User: The target is an acylphosphatase from Anaerotruncus, possibly just one domain of it, and the binder is an antibody Fv.

Target sequence: MQKIRWYVLVSGRVQDVGFRFFSRCLALLGGLTGWVRNRPDGRVELEIQGPQDRVNTFLRRMKKGTRRVQVETVETEPRETLPNEKHFIVRYDDI

Starting design: VH: QVQLVQSGAEVKKPGSSVKVSCKASGGTFSNYLISWVRQAPGQGLEWMGGIIPKVDDTNYAQKFQGRVTITADESTSTAYMELSSLRSEDTAVYYCARSLSPDHPNVMGVWGQGTTVTVSS VL: QSVLTQPPSVSEAPRQRVTISCSGSSSNIGSLVINWYQQLPGKAPKLLIYYDDKRASGVSDRFSGSKSGTSASLAISGLQSEDEADYYCAAYDFNLDAFVFGGGTQLTVL

This is the structural model for those sequences.
């Protein structure tokens, strides 16, 4: 299957509620690669790569959120795929 | 070594609800996918839904949407499955299962002993 | 009807080899990993093989898994009476957003 890659920027109640952990779990279920991190402005950003159908499932579940994660806006931008990417990485803030 | 211990057998009337518990001991719980799987007499395994306790994320198989509620209590490392509007077809053994590791949410690594629920009038 | 298709039963003589097939689709086995569970009579299921071909801790090397396209196989060599059980393949299905099991295969060692 042909892979796609999106940059995704998420607003809402999305920091300190387990969103990065949730995103990693969803990525692992779908066999997807990429990364996720908190932004200083309170939003969360991520890149997600894989077959289009599996990426679409990831985005749908992410947008739905959880009882603790409340997603309000989702912005997406296409990105070029990265060859040989094997993992989905949670990037923590280094303070 | 983690063990999952489920609540005891239940006998229920049609139209009622059942709530089965699943307690983890000897290991961690919140960072795992906890699934509920049932098996009717002489039948195969059927996934009902699951929860990621750390984020309180639930996902249910379409067949059970609206009748099943899965919850977790992180302080007691216990998950619960409640099935409402019971019918005779819900007679089954209900299993909980924890994922193999936080990195293998797609693998049911540890299983509870099962809870028999009998629905009869 | 199971999303993953397995033969209902297989049988083979002691010390022989048997395979159990599992057929799925591109939304599950064809794109994602397959796992295998063993269920001894009267017992809970137990993880046997995960990620197509990896044996769970404590599982004999008589058990092996493989996958090709949308089909997977569990092979058991050197059959013993203790191998009599039901065997289930399982995978995540990204269209259903759910885990799916095969219908199960009852193994008899004659």
């Amino acid at each position: 299957m042909q892979k796609i890659r999106w940059y995704v920027l998420v607003s809402g109640r999305v920091q300190d509620v387990g969103f990065r952990f949730f995103s990693r779990c969803l990525a692992l279920l779908g066999g997807l690669t990429g990364w996720v991190r908190n932004r200083p402005d309170g939003r969360v950003e991520l890149e997600i790569q894989g077959p289009q159908d599996r990426v679409n499932t990831f985005l749908r579940r992410m947008k739905k959120g959880t009882r603790r994660v409340q997603v309000e806006t989702v912005e997406t931008e296409p990105r070029e795929t990265l060859p040989n990417e094997k993992h989905f990485i949670v990037r923590y803030d280094d303070i | 070594q983690v063990q999952l211990v489920q609540s005891g057998a239940e006998v229920k009337k049609p139209g009622s609800s059942v709530k089965v518990s699943c307690k983890a001991s000897g290991g961690t719980f919140s960072n795992y996918l906890i699934s509920w799987v049932r098996q009717a007499p002489g039948q195969g395994l059927e996934w009902m839904g699951g929860i990621i306790p750390k984020v309180d994320d639930t996902n249910y198989a379409q067949k059970f949407q609206g009748r099943v509620t899965i919850t977790a209590d992180e302080s007691t490392s216990t998950a619960y499955m409640e099935l409402s509007s019971l019918r005779s077809e819900d007679t089954a053994v209900y299993y909980c299962a924890r994922s193999l590791s936080p990195d293998h949410p797609n693998v049911m690594g540890v299983w509870g002993q099962g809870t028999t629920v009998t629905v009869s009038s | 009807q199971s999303v993953l298709t397995q033969p209902p039963s297989v049988s083979e003589a002691p010390r022989q080899r048997v395979t159990i097939s599992c057929s799925g689709s591109s939304s599950n086995i064809g794109s994602l990993v397959i796992n295998w569970y063993q269920q001894l009579p009267g017992k809970a299921p137990k993880l046997l093989i995960y990620y197509d071909d990896k044996r769970a801790s404590g599982v004999s090397d008589r058990f092996s898994g493989s996958k090709s396209g949308t089909s997977a196989s569990l092979a058991i060599s050197g059959l013993q009476s203790e191998d009599e059980a039901d065997y289930y393949c399982a995978a995540y299905d990204f269209n259903l957003d759910a885990f799916v099991f095969g219908g199960g295969t009852q193994l008899t060692v004659l």

How does the design sit on the target?

Expert: All structures and binding outcomes here are computational estimates, not measurements. Numbering is sequential along each chain, and antibody residues always carry a heavy-chain or light-chain label.

The Fv covers a largely helical hydrophobic patch ringed by arginines. In CDR-H2, heavy-chain Ile52, Lys54 and Val55 gather around the target's Phe21 and Phe22. Heavy-chain Pro105 and light-chain Tyr92 meet target Leu29, while light-chain Phe94 lies against Asp53 and Arg54. Aspartates form the salt bridges: heavy-chain Asp56 with Arg67, heavy-chain Asp57 with Arg61, heavy-chain Asp103 with Arg24, and light-chain Asp97 with Arg60 and Arg61.

User: What does the first step, heavy-chain Asp56Arg, do?

Expert: It is predicted to impair binding severely. The aspartate lies against target Arg67 and pairs with its charge. Arginine puts positive beside positive, which probably explains why the variant cannot be placed reliably on the target.

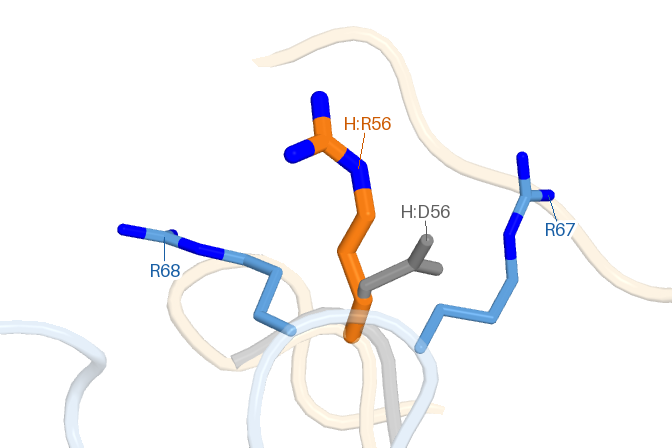
Heavy-chain Asp56Arg overlaid on the earlier pose near Arg67 and Arg68, with the old side chain gray, the new one orange and target residues blue. Throughout, dashed lines are the polar contacts of just the one model drawn; the discussion ignores those that don't recur across predictions.

User: What about heavy-chain Ile52Tyr with light-chain Ser31Pro?

Expert: The pair is predicted to impair binding greatly. Heavy-chain Ile52 rests on target Phe21 and Cys25, and light-chain Ser31 makes a backbone hydrogen bond with Arg54. The variant has no dependable pose. Tyrosine may be too bulky and proline may distort its loop, but their effects cannot be separated.

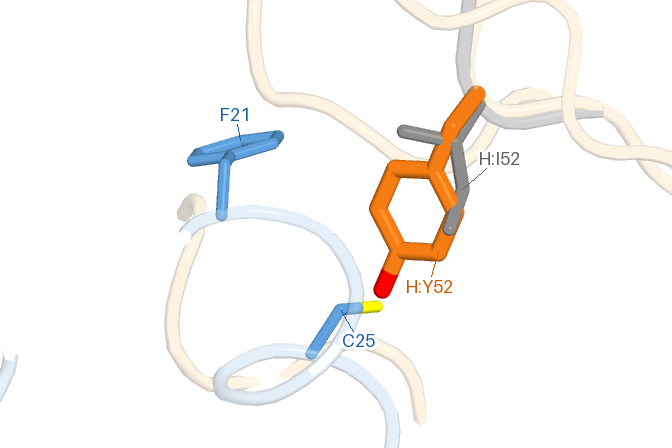
Heavy-chain Ile52Tyr overlaid on the earlier pose beside target Phe21 and Cys25.

User: And heavy-chain Asn59Asp?

Expert: This swap is predicted to impair binding sharply. The asparagine only grazes target Arg61, and an acid might seem to suit that neighbor, yet the modelled placement becomes uncertain. The contacts do not explain why.

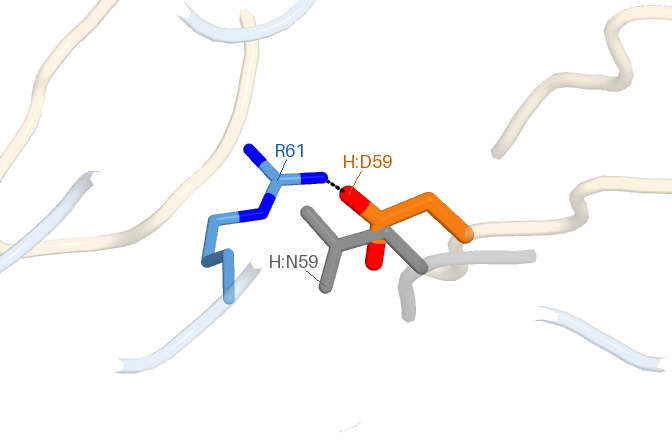
Heavy-chain Asn59Asp near target Arg61.

User: How do heavy-chain Val55Tyr and Asn59Tyr fare together?

Expert: They are predicted to impair binding markedly, and no trustworthy pose emerges. Heavy-chain Val55 nestles among target Gly18, Phe22 and Thr66, with a backbone hydrogen bond to Thr66. A large ring may not fit there, though heavy-chain position 59 has already proved sensitive and could be responsible.

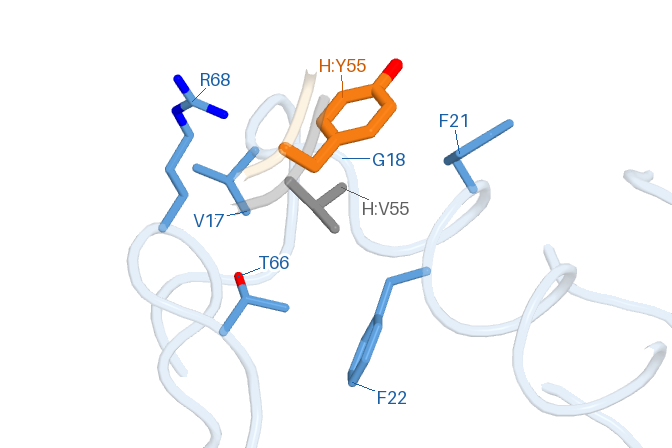
Heavy-chain Val55Tyr among target Gly18, Phe21, Phe22 and Thr66.

User: What happens with heavy-chain Asp56Gly plus Asp57Ser?

Expert: The combination is predicted to impair binding drastically. It removes the charges paired with target Arg67 and Arg61, and shortens the side chain lying on Phe22 and Thr66. CDR-H2 plausibly loses its anchorage, and the pose is left unresolved.

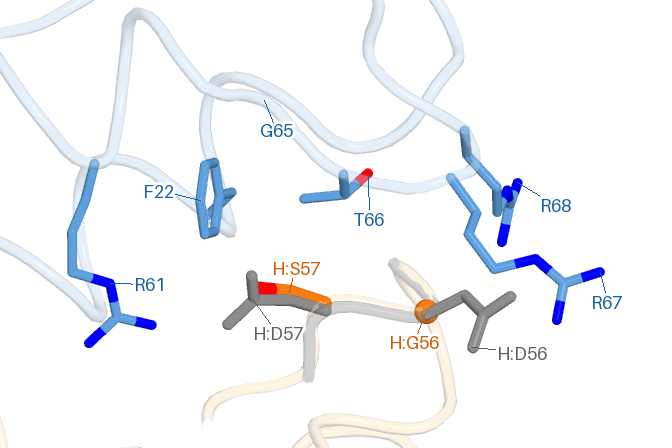
Heavy-chain Asp56Gly and Asp57Ser overlaid on the earlier pose near target Phe22, Arg61, Thr66 and Arg67.

User: What about light-chain Tyr92Phe?

Expert: Predicted binding stays about the same, and the swap is not kept. Either ring rests on target Leu29, so the hydroxyl seems dispensable in this design. Heavy-chain Pro105 slips off Leu29, and light-chain Ser31 and Leu32 stop pressing against Arg54, at no evident net cost.

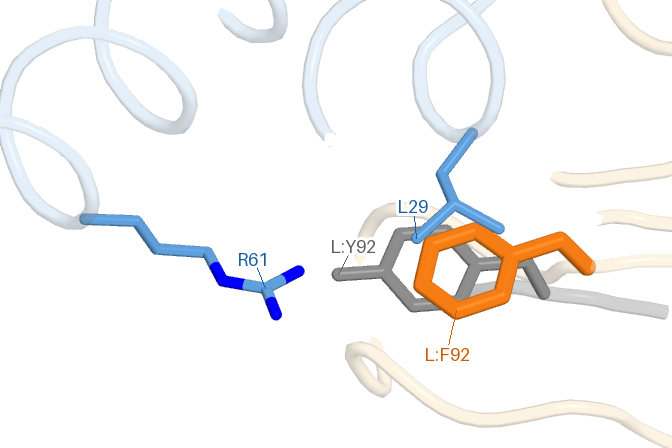
Light-chain Tyr92Phe beside target Leu29 and Arg61.

User: And heavy-chain Pro105Tyr?

Expert: It is predicted to impair binding heavily, leaving no reliable pose. This CDR-H3 proline sits against target Leu28 and Leu29. Tyrosine adds bulk and releases proline's restraint on the backbone, either of which could spoil the fit.

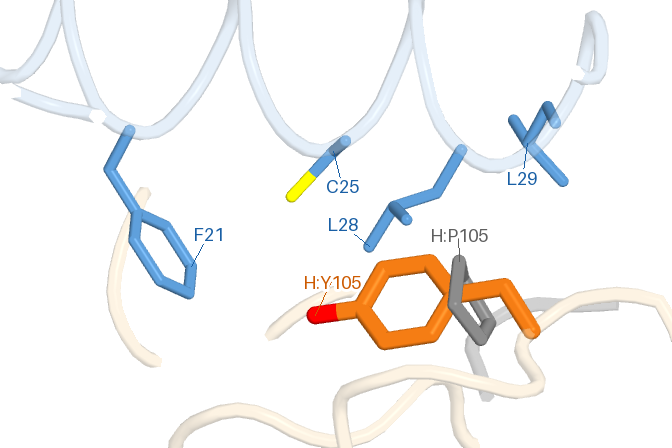
Heavy-chain Pro105Tyr near target Cys25, Leu28 and Leu29.

User: What does heavy-chain Asp56Gly do alone?

Expert: It is predicted to impair binding, though less than when combined with heavy-chain Asp57Ser. Glycine gives up the salt bridge and merely brushes target Thr66 and Arg67. Removing the charge thus seems to cost less than reversing it.

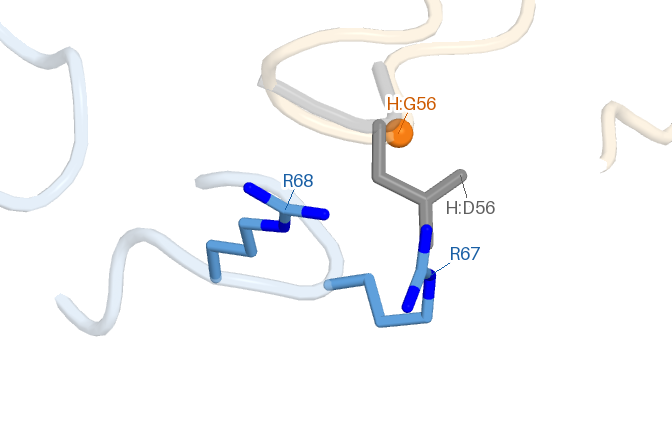
Heavy-chain Asp56Gly near target Arg67 and Arg68.

User: How about light-chain Asn95Leu?

Expert: This swap is predicted to improve binding, giving a new best design so far. Neither side chain touches the target consistently at this stage, so contacts offer no explanation. An effect on the shape of CDR-L3 is one possibility.

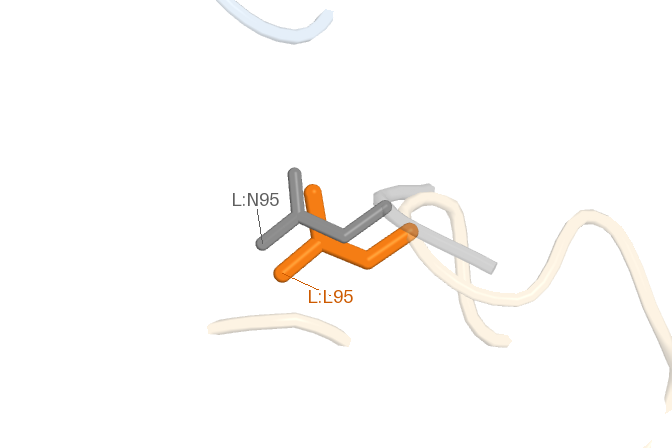
Light-chain Asn95Leu, with no target residue near enough to draw.

User: With that carried forward, what does heavy-chain Asp57Leu do?

Expert: It is predicted to impair binding. Leucine still lies on target Phe22 and Thr66 but cannot form the salt bridge with Arg61, and heavy-chain Val55 trades its packing against Thr66 for Phe21. Hydrophobic contact apparently cannot replace the charge.

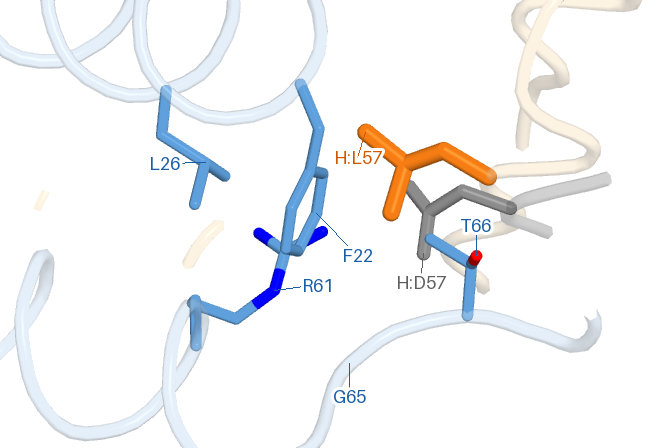
Heavy-chain Asp57Leu among target Phe22, Arg61 and Thr66.

User: And heavy-chain Asp57Leu together with light-chain Asp97Gly?

Expert: Together they are predicted to impair binding far more. Both acids facing target Arg61 are gone, as is the bridge to Arg60, and the glycine only skims Arg54. The antibody shifts, carrying the leucine onto Cys25, Leu26 and Leu29. New hydrogen bonds link heavy-chain Thr58 to Arg61 and light-chain Tyr92 to the Leu29 backbone, but heavy-chain Lys54 and Val55 lose their backbone bonds to Arg68 and Thr66. The acids probably help hold the Fv in register.

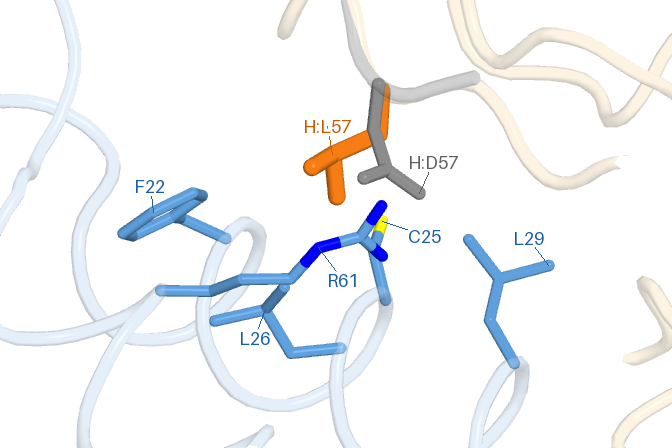
Heavy-chain Asp57Leu near target Phe22, Cys25, Leu26, Leu29 and Arg61, with the earlier binder overlaid on the variant's pose.

User: What about heavy-chain Asp103Gln with light-chain Leu32Asp?

Expert: This step is predicted to impair binding greatly, with no convincing pose. Glutamine removes the charge paired with target Arg24, while aspartate replaces a hydrophobic side chain lying on Gly30 and Arg54. Either could be the cause.

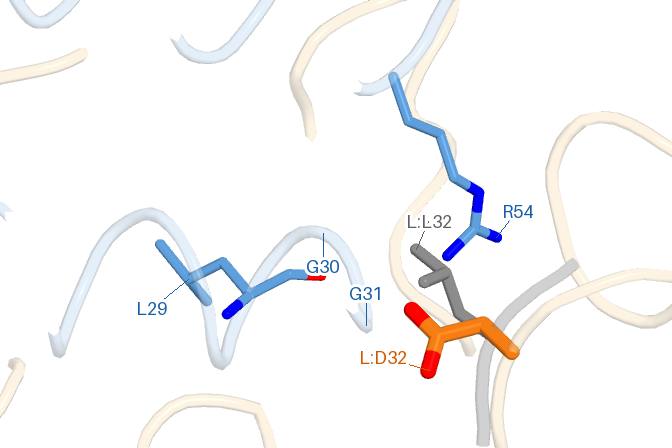
Light-chain Leu32Asp near target Leu29, Gly30 and Arg54.

User: How do heavy-chain Asn31Asp and Ile34Phe fare?

Expert: They are predicted to improve binding, and both join the best design so far. Heavy-chain residue 31 rests on target Phe21 before and after, while heavy-chain residue 34 makes no lasting target contact. Extra negative charge might suit this arginine-rich surface, or phenylalanine might brace CDR-H1, but the contacts settle neither idea and neither swap can take the credit alone.

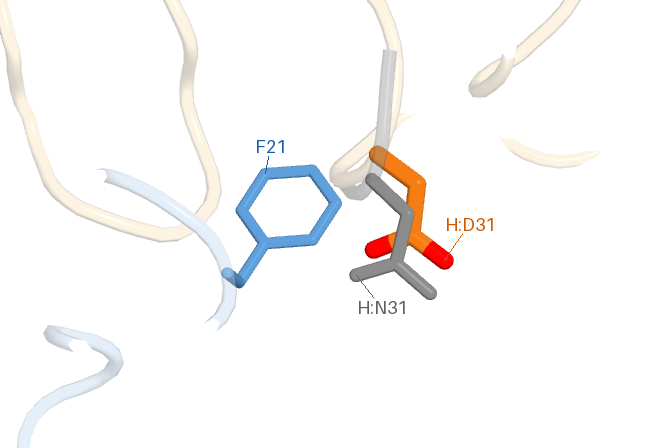
Heavy-chain Asn31Asp beside target Phe21.

User: What does light-chain Asp97Gly do by itself?

Expert: Alone, it is predicted to impair binding severely. In the best design so far, this aspartate lies against target Arg61 and forms a salt bridge with it. With glycine the pose becomes uncertain, suggesting that this acid is a major anchor.

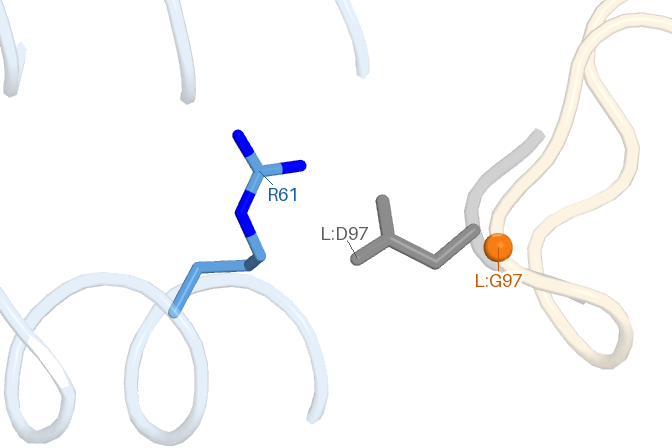
Light-chain Asp97Gly overlaid on the earlier pose beside target Arg61.

User: And light-chain Ile29Leu?

Expert: It is predicted to improve binding and is carried forward. The residue has no stable target contact in either form, but the interface adjusts. Heavy-chain Pro105 reaches target Cys25, and light-chain Phe94 reaches Leu26. Light-chain Ser31 hydrogen-bonds to Arg54 rather than packing against it, while light-chain Leu32 draws back from Gly30 and Arg54. A subtle reshaping of CDR-L1 may seat the other loops better.

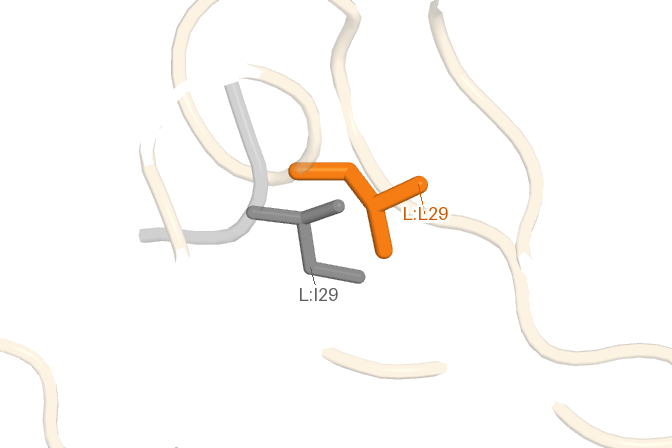
Light-chain Ile29Leu, with no target residue close enough to show.

User: What happens with light-chain Leu32Tyr?

Expert: That swap is predicted to impair binding sharply. The leucine now just grazes target Arg54, whereas tyrosine presses on Leu29, Gly30 and Arg54. The contacts gained in the previous step, with Cys25, Leu26 and Arg54, all disappear. The ring may act as a wedge, gaining contact locally while unseating other residues.

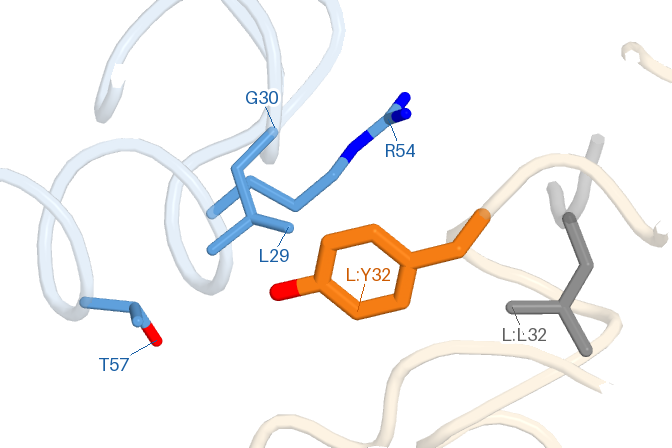
Light-chain Leu32Tyr against target Leu29, Gly30 and Arg54.

User: And light-chain Leu95Tyr?

Expert: It is predicted to impair binding. By now the leucine has come to rest on target Asp53 and Arg54. Tyrosine stays against Asp53 and hydrogen-bonds to it but loses Arg54, so the new bond seems not to repay the lost packing.

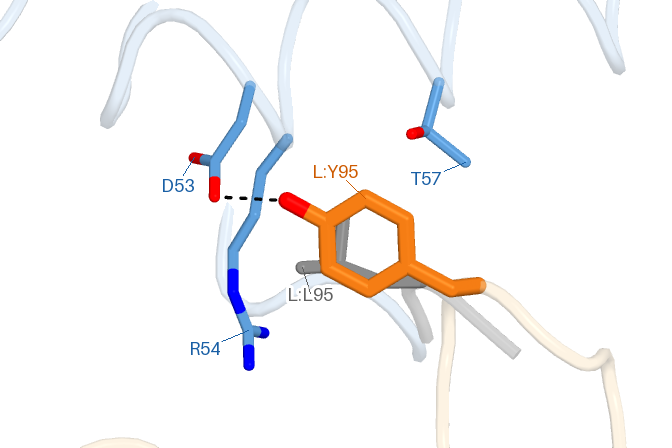
Light-chain Leu95Tyr near target Asp53, Arg54 and Thr57.

User: Which design comes out best overall?

Expert: The one with heavy-chain Asn31Asp and Ile34Phe plus light-chain Ile29Leu and Asn95Leu. It is predicted to bind far better than the starting design, with a confidently modelled interface.

Final design: VH: QVQLVQSGAEVKKPGSSVKVSCKASGGTFSDYLFSWVRQAPGQGLEWMGGIIPKVDDTNYAQKFQGRVTITADESTSTAYMELSSLRSEDTAVYYCARSLSPDHPNVMGVWGQGTTVTVSS VL: QSVLTQPPSVSEAPRQRVTISCSGSSSNLGSLVINWYQQLPGKAPKLLIYYDDKRASGVSDRFSGSKSGTSASLAISGLQSEDEADYYCAAYDFLLDAFVFGGGTQLTVL

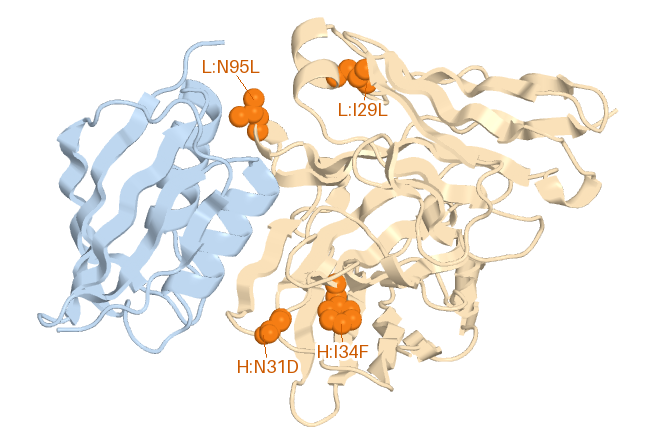
The whole final complex, with the target pale blue, the binder pale orange and side chains that differ from the start as orange spheres.

User: So what does this target want from a binder?

Expert: The predictions favor a hydrophobic center surrounded by well-placed acids. Light-chain Asp97 and heavy-chain Asp56 and Asp57 have the clearest support, pairing with target Arg60, Arg61 and Arg67. Heavy-chain Asp103 and the framework's heavy-chain Glu74 also engage Arg24 and Arg68, though neither is tested alone.

In the center, they favor compact side chains at heavy-chain Ile52, Val55 and Pro105, covering target Phe21, Phe22, Cys25, Leu28 and Leu29, with direct evidence only for the proline. CDR-L3 supplies the rings: either tyrosine or phenylalanine at light-chain position 92, and light-chain Phe94, which ends up spanning target Leu26, Leu29, Arg54 and Phe58. Leucine is preferred at light-chain positions 29 and 95, so positions with little initial contact are worth exploring.

The predictions argue against removing or reversing the anchoring charges, assuming that any acid near an arginine helps, as heavy-chain Asn59Asp shows, and introducing tyrosine at heavy-chain position 105 or light-chain positions 32 and 95.